The target is a DUF3243 domain-containing protein from Bacilli.

Target sequence: MGLLQNWEQWTSFLGKQVSDAKESGMPNKMIEKAAVQIGEYLAKNVDPQNEQERVLSDLWSVAEKDEKQAIASCIMKLVQNKPQH

Starting nanobody binder, numbered sequentially along the chain: QVQLVESGGGSVQAGGSLRLSCVASGDISNIFMLGWFRQAPGKEREGVAALALSDGFIYYADSVKGRFTVSLDNAKNTVYLQMNSLKPEDTALYYCAALIIKIGSGGIVIMPLYWGQGTQVTVSA

Co-folded model of the target and the binder:
């Protein structure tokens, strides 16, 4: 509902989570595996709340394992490079 | 809440071995990762070895590959770090850490990272 309804808020929130994990010394590969597990849970249990989430959900639904890792990697880069408002 | 208690640190000569243990207790059903991090004086904390519980993936830092082994005893909720061929560069405060993934209603994701108090490893030349 709240955070997932607004793409900018969702990406900003996720960016803080990723940044905190990296600052604690978490290796990128482990963060990526966490992102894949989160993506699998969201795809299975949470309906998209906006256009951007629908696109991600659709891509995820056809992606194979390595492609899911690539999508997760791209999302991690995206949320770390976005300006914080 | 997750509690992590480390043990097994100490002083050893270069080339020696130590085995660290970390017992996890509390709300441990959703642990995604158990692992070991270290921080030497004046350096940033770095991940040393970690195990993802979902698929058994194991990470090792390049500096410890072939010398350190992480393992898990599910029956005891204990993660181990076997450290062989120790070098003075391995001197650091070693932390056990647990990453939990919680996903609430509406898809809100929280990834809390829990830490032990650390156990000192000192390797003398």
């Amino acid at each position: 509902m709240g955070l997932l309804q607004n793409w900018e808020q969702w990406t900003s929130f996720l960016g803080k989570q990723v940044s905190d994990a990296k600052e604690s010394g978490m290796p990128n590969k482990m963060i990526e595996k966490a992102a894949v597990q989160i993506g699998e849970y969201l795809a299975k249990n949470v309906d998209p709340q906006n256009e951007q989430e629908r696109v991600l959900s659709d891509l995820w639904s056809v992606a194979e394992k390595d492609e899911k890792q690539a999508i997760a990697s791209c999302i991690m880069k995206l949320v770390q490079n976005k300006p914080q408002h | 809440q997750v509690q992590l208690v480390e043990s097994g640190g100490g002083s050893v000569q270069a080339g020696g071995s130590l085995r660290l243990s970390c017992v996890a207790s509390g709300d441990i059903s959703n642990i995604f990762m158990l692992g070991w991090f270290r921080q030497a004086p004046g350096k940033e904390r770095e991940g040393v070895a970690a195990l993802a519980l979902s698929d058994g993936f194991i990470y090792y830092a390049d500096s410890v590959k072939g010398r350190f082994t992480v393992s898990l005893d599910n029956a005891k909720n204990t993660v181990y770090l076997q450290m062989n061929s120790l070098k003075p560069e391995d001197t650091a405060l070693y932390y056990c850490a647990a990453l939990i993934i919680k996903i609430g209603s509406g898809g809100i994701v929280i990834m809390p990272l829990y830490w032990g108090q650390g156990t000192q490893v000192t390797v003398s030349a």

All structures and binding outcomes here are computed rather than measured.

## Mutant 1: G106V

Problem: The binder's Gly106, in CDR3, grazes target Met1 and Leu4. True or false: compared with the starting design, G106V changes predicted binding very little.

Solution: True. Valine only brushes target Met1, Val46 and Gln49, apparently finding nowhere to bury itself. The starting design stays.

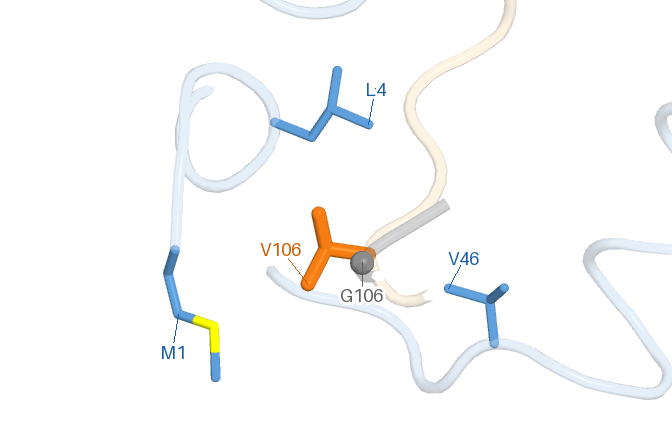
G106V near target Met1, Leu4 and Val46, with the old side chain gray, the new one orange and target residues blue. These views use one predicted model apiece and draw its polar contacts as dashes; the text follows the consensus of the predictions, so the two can differ.

## Mutant 2: Y59N

Problem: The binder's Tyr59, in CDR2, rests against target Pro27. With Y59N, would the modelled complex be more or less stable?

Solution: About equally stable. Asparagine still meets Pro27, suggesting this contact needs no aromatic ring. Tyr59 stays.

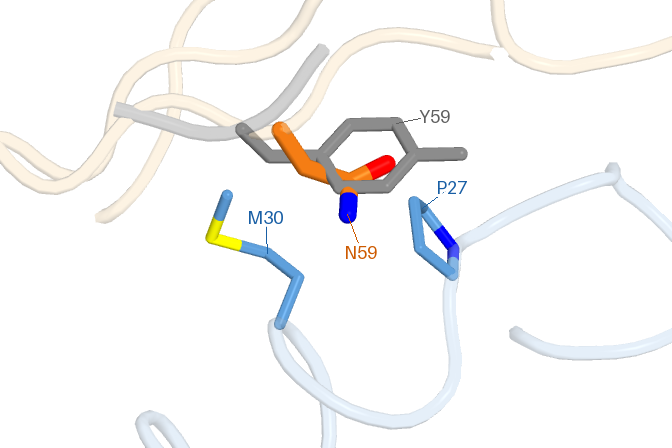
Y59N with target Pro27 and Met30.

## Mutant 3: G107K

Problem: The binder's Gly107, in CDR3, skims target Leu4, Leu42 and Val46. What is the predicted effect of G107K on binding?

Solution: Neutral. Lysine makes no lasting contact, perhaps because its charge suits water better than these hydrophobic residues. Binder Phe32, Met33 and Ile103 lose contact with target Met30, Met26 and Ile38 respectively, at no evident cost. Gly107 stays.

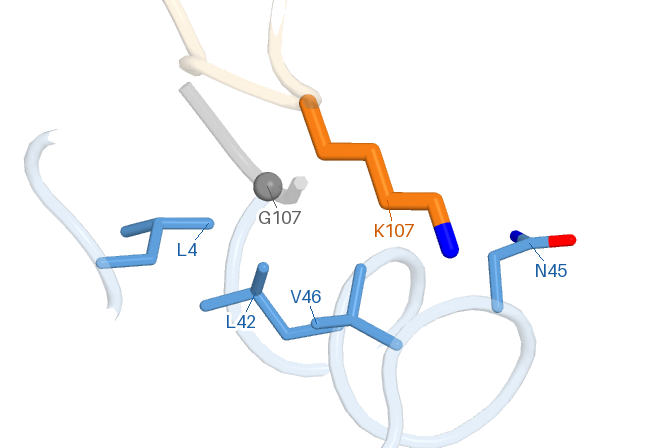
G107K with target Leu4, Leu42, Asn45 and Val46.

## Mutant 4: I108Y

Problem: The binder's Ile108, in CDR3, lies against target Leu3. Up, down or flat: how does I108Y affect predicted binding?

Solution: Flat. Tyrosine only brushes target Leu4 and Phe13, and binder Phe32 loses target Met30. The ring seems tolerated without adding useful packing. Ile108 stays.

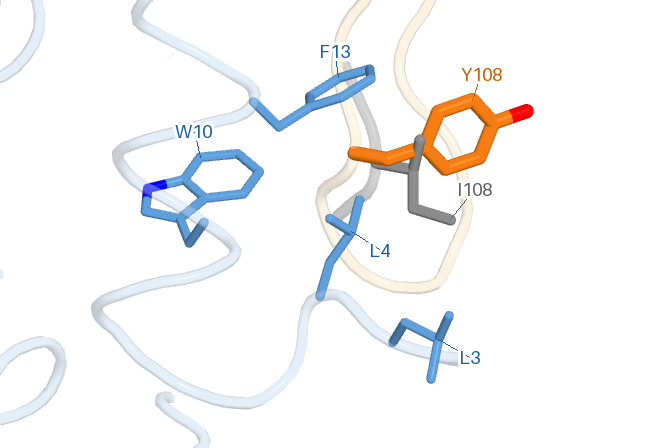
I108Y with target Leu3, Leu4, Trp10 and Phe13.

## Mutant 5: Y59M

Problem: Y59M replaces the binder tyrosine that contacts target Pro27. Does the mutant gain or lose predicted affinity?

Solution: It loses affinity. Methionine leaves Pro27 for target Lys29 and Met30, while binder Phe32 and Met33 lose target Met30 and Met26. Those last losses were harmless with G107K, so leaving Pro27, which asparagine retained, may matter more. Tyr59 stays.

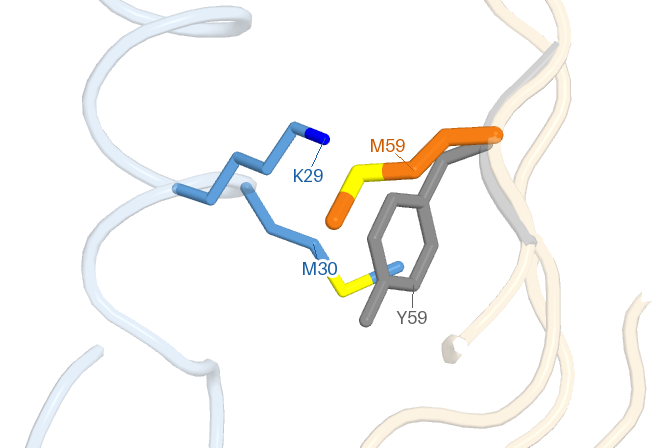
Y59M with target Lys29 and Met30, the old binder laid onto the new pose.

## Mutant 6: G106A

Problem: The binder's Gly106 has only glancing contact with target Met1 and Leu4. True or false: G106A strengthens predicted binding.

Solution: False; it is essentially unchanged. Alanine has no steady partner and, like valine, probably sits too far out to help. Gly106 stays.

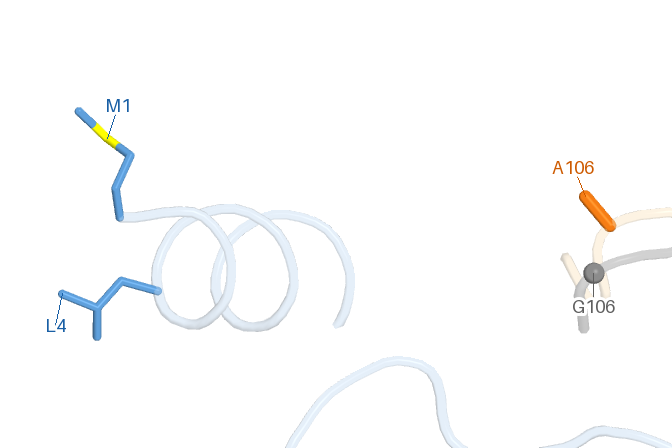
G106A with target Met1 and Leu4.

## Mutant 7: F57Y and I103Y

Problem: The binder's Phe57, in CDR2, packs against target Lys29, Met30 and Lys33, and its Ile103, in CDR3, against target Ile38 and Tyr41. True or false: F57Y with I103Y changes predicted binding very little.

Solution: False; it improves. Both tyrosines keep their predecessors' partners. Tyr103 may cover the helical surface at Ile38 and Tyr41 more fully, while Tyr57 adds a polar tip near the lysines, but their contributions cannot be separated here. This becomes the best design so far.

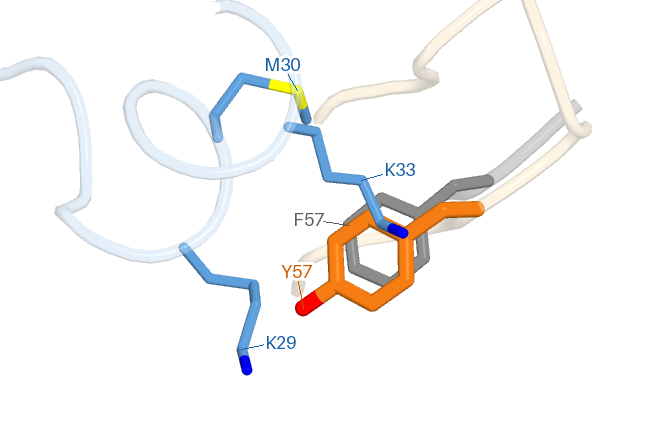
F57Y with target Lys29, Met30 and Lys33.

## Mutant 8: Y57F and I110V

Problem: The binder's Tyr57 contacts target Lys29, Met30 and Lys33, while its Ile110, in CDR3, grazes target Phe13 and Gln17. Would Y57F with I110V make the modelled complex more or less stable?

Solution: About equally stable. Phenylalanine keeps Met30 and Lys33 but loses Lys29, and valine grazes the same residues as isoleucine. This hints that Tyr103 supplied the earlier gain, although I110V clouds the comparison. Neither mutation is kept.

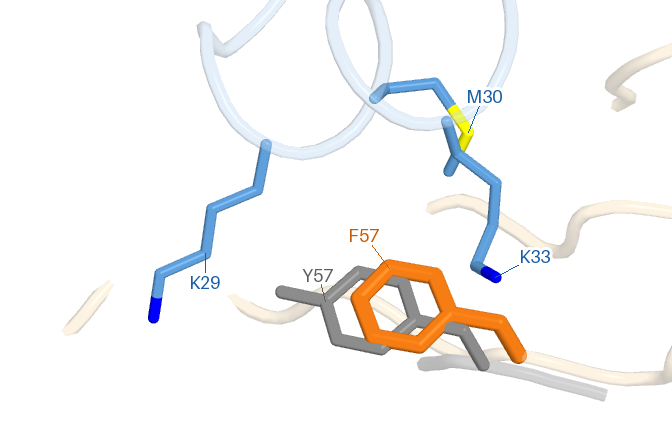
Y57F with target Lys29, Met30 and Lys33.

## Mutant 9: I110L

Problem: The binder's Ile110 lightly touches target Phe13 and Gln17. What is the predicted effect of I110L on binding?

Solution: Neutral. Leucine settles against Phe13, but exchanging such similar hydrophobic side chains apparently adds little. Ile110 stays.

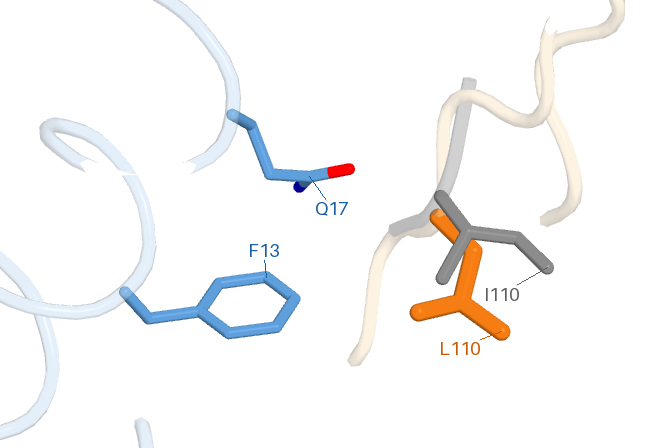
I110L with target Phe13 and Gln17.

## Mutant 10: A52V

Problem: The binder's Ala52, in CDR2, sits against target Met30. Up, down or flat: how does A52V affect predicted binding?

Solution: Flat. Valine holds Met30 while binder Phe32 loses it, so one contact may simply substitute for another. Ala52 stays.

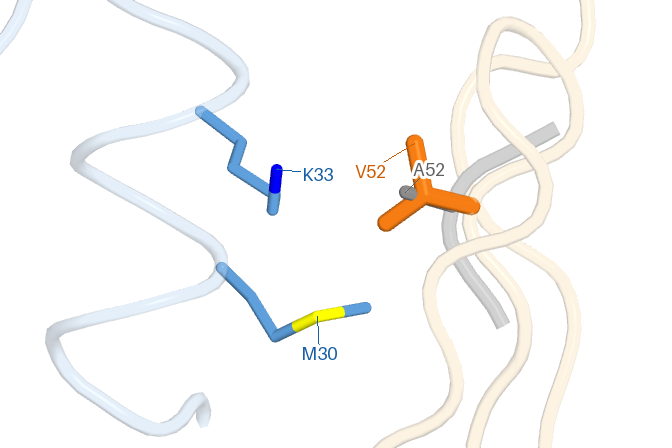
A52V with target Met30 and Lys33.

## Mutant 11: Y59Q and Y103K

Problem: The binder's Tyr59 contacts target Pro27, and its Tyr103 covers target Ile38 and Tyr41. Does Y59Q with Y103K gain or lose predicted affinity?

Solution: It loses a great deal. Glutamine retains Pro27, lysine keeps Tyr41 but loses Ile38, and binder Ile110 gains packing against target Phe13. Since a similar amide was tolerated at 59, the likelier cause is exchanging a ring for a charge on a hydrophobic patch, though neither mutation is tested alone. Both tyrosines stay.

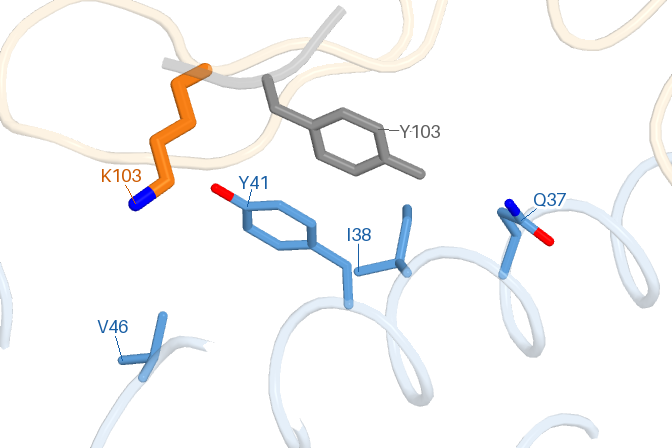
Y103K with target Gln37, Ile38, Tyr41 and Val46.

## Mutant 12: A52P

Problem: The binder's Ala52 contacts target Met30. True or false: A52P strengthens predicted binding.

Solution: False; it gets weaker. Proline reaches target Met30 and Lys33, and Met30 gains binder Ala50 but loses binder Phe32. The contacts hardly explain this, since valine also displaced Phe32; proline may instead strain the CDR2 backbone. Ala52 stays.

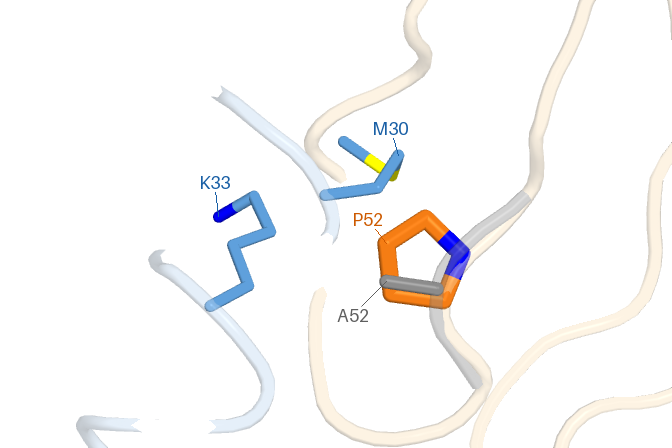
A52P with target Met30 and Lys33.

## Mutant 13: F32Q and M33Y

Problem: In CDR1, the binder's Phe32 spans target Met30, Lys33, Ala34 and Gln37, and its Met33 meets target Met26 and Met30. True or false: F32Q with M33Y changes predicted binding very little.

Solution: False; it deteriorates. Glutamine hydrogen-bonds to Gln37 but gives up the ring's packing, and tyrosine keeps only Met30. The new bond probably cannot repay the lost hydrophobic contact, though either mutation could be responsible. Neither is kept.

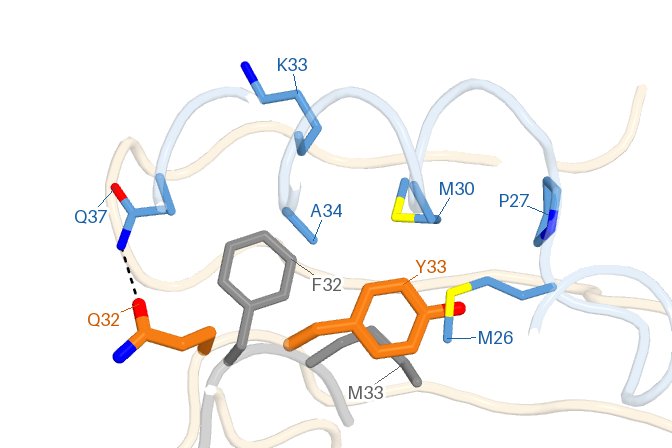
F32Q and M33Y with target Met26, Pro27, Met30, Lys33, Ala34 and Gln37.

## Mutant 14: V109P

Problem: The binder's Val109, in CDR3, leans on target Ile38. With V109P, would the modelled complex be more or less stable?

Solution: More stable. Proline keeps Ile38 and also reaches target Trp10. Proline rings pack well against aromatic faces, and the restricted backbone may also steady CDR3. This becomes the best design so far.

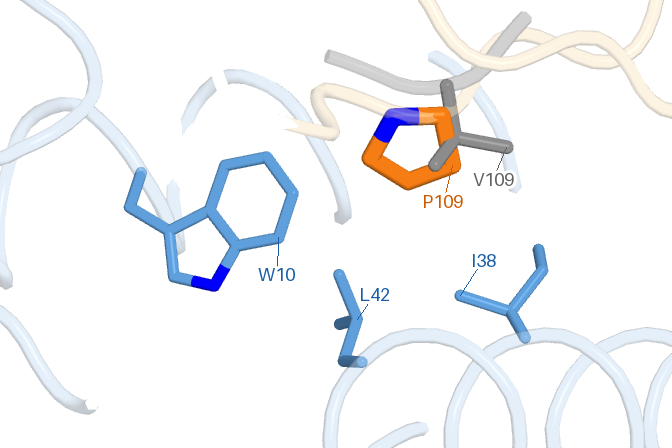
V109P with target Trp10, Ile38 and Leu42.

## Mutant 15: F32Y and L113Y

Problem: The binder's Phe32 covers target Met30, Lys33, Ala34 and Gln37, and its Leu113, in CDR3, contacts target Met26. What is the predicted effect of F32Y with L113Y on binding?

Solution: Strongly negative. Tyr32 hydrogen-bonds to the backbone of Met30 and Ala34 and packs against Lys33, Ala34 and Gln37. Tyr113 meets target Ala21 and Met26. Binder Ile108 gains target Met1, while binder Ile101 loses Gln37. These contacts do not explain so large a drop; burying a hydroxyl or crowding at either site might. Neither mutation is kept.

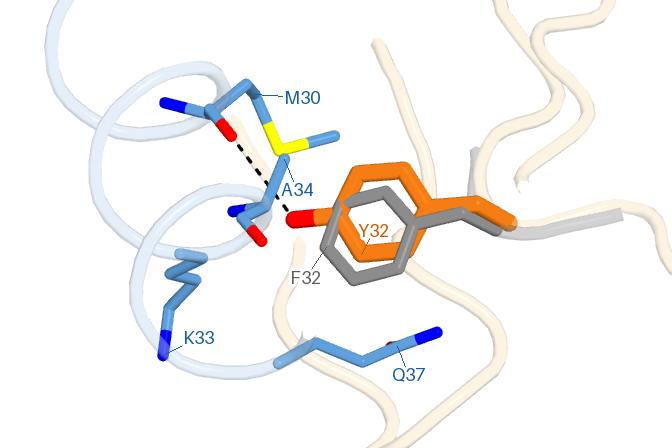
F32Y with target Met30, Lys33, Ala34 and Gln37.

## Mutant 16: I108G

Problem: In the best design so far, the binder's Ile108 packs against target Leu4 and Phe13. Up, down or flat: how does I108G affect predicted binding?

Solution: Down. Glycine merely grazes target Met1, and binder Pro109 trades target Trp10 for Leu42. Since tyrosine was tolerated earlier, this position probably needs some bulk, both for packing and to keep the loop placed. Ile108 stays.

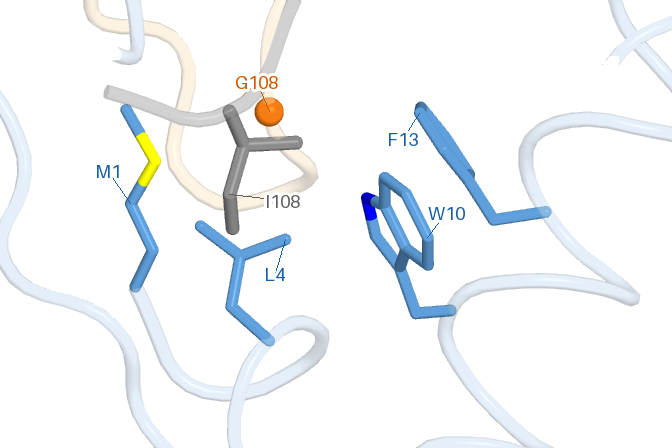
I108G with target Met1, Leu4, Trp10 and Phe13.

## Mutant 17: S54A

Problem: The binder's Ser54, in CDR2, skims target Gln37. Does S54A gain or lose predicted affinity?

Solution: Neither. Alanine touches Gln37 just as lightly, suggesting the hydroxyl contributes little. Ser54 stays.

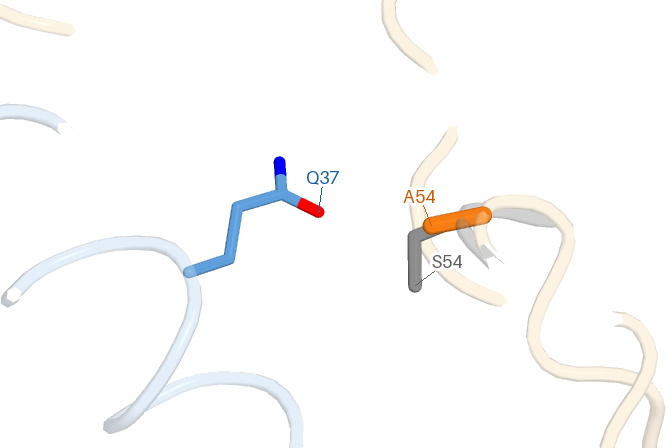
S54A with target Gln37.

## Mutant 18: F32P and A52Y

Problem: The binder's Phe32 lies across target Met30, Lys33, Ala34 and Gln37, and its Ala52 also meets Met30. True or false: F32P with A52Y strengthens predicted binding.

Solution: False; it gets much weaker. Proline retains only Gln37, while tyrosine contacts Met30 and Lys33. Lost ring packing, a distorted CDR1 or crowding at 52 could each contribute. Neither mutation is kept.

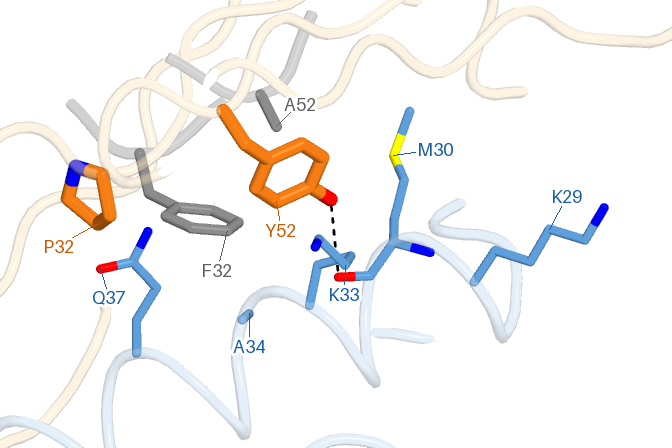
A52Y and F32P with target Lys29, Met30, Lys33, Ala34 and Gln37.

## What this target wants

The best design overall carries F57Y, I103Y and V109P. It is predicted to bind far better than the starting design, with moderate confidence in the modelled interface.

Final sequence: QVQLVESGGGSVQAGGSLRLSCVASGDISNIFMLGWFRQAPGKEREGVAALALSDGYIYYADSVKGRFTVSLDNAKNTVYLQMNSLKPEDTALYYCAALIIKYGSGGIPIMPLYWGQGTQVTVSA

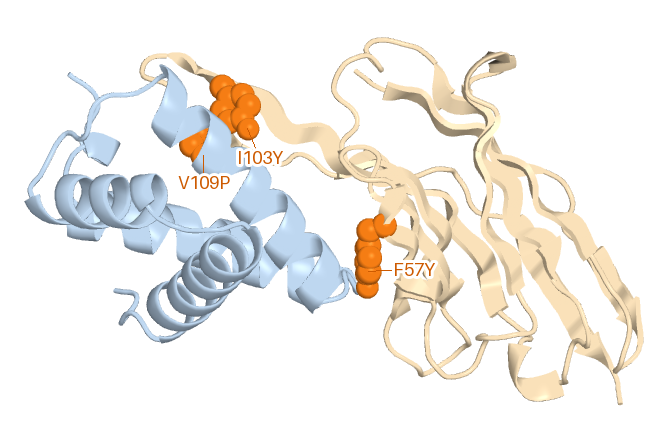
The final complex, with the target pale blue, the binder pale orange and the changed side chains as orange spheres.

The predictions favor hydrophobic coverage of the target's helices. In the binder's CDR3, that means tyrosine at 103 against target Ile38 and Tyr41, proline at 109 against target Trp10 and Ile38, and a substantial side chain at 108 near target Leu4 and Phe13. Around target Met30, they favor keeping the binder's Phe32 and Met33, alanine or valine at 52, and an aromatic ring at 57. Binder position 59 does well with tyrosine or asparagine against target Pro27.

Other contacts persist but are never mutated: binder Asp55 forms a salt bridge with target Lys33, binder Gly47 makes a backbone hydrogen bond with target Gly25, and binder Phe37 and Leu99 pack against target Met26. The substitutions tried at binder positions 54, 106, 107 and 110 make little predicted difference.

The predictions disfavor proline at binder position 52, methionine at 59 and glycine at 108. They also caution against replacing Phe32 or introducing Lys103, Tyr33, Tyr52 or Tyr113, although that evidence comes only from paired mutations.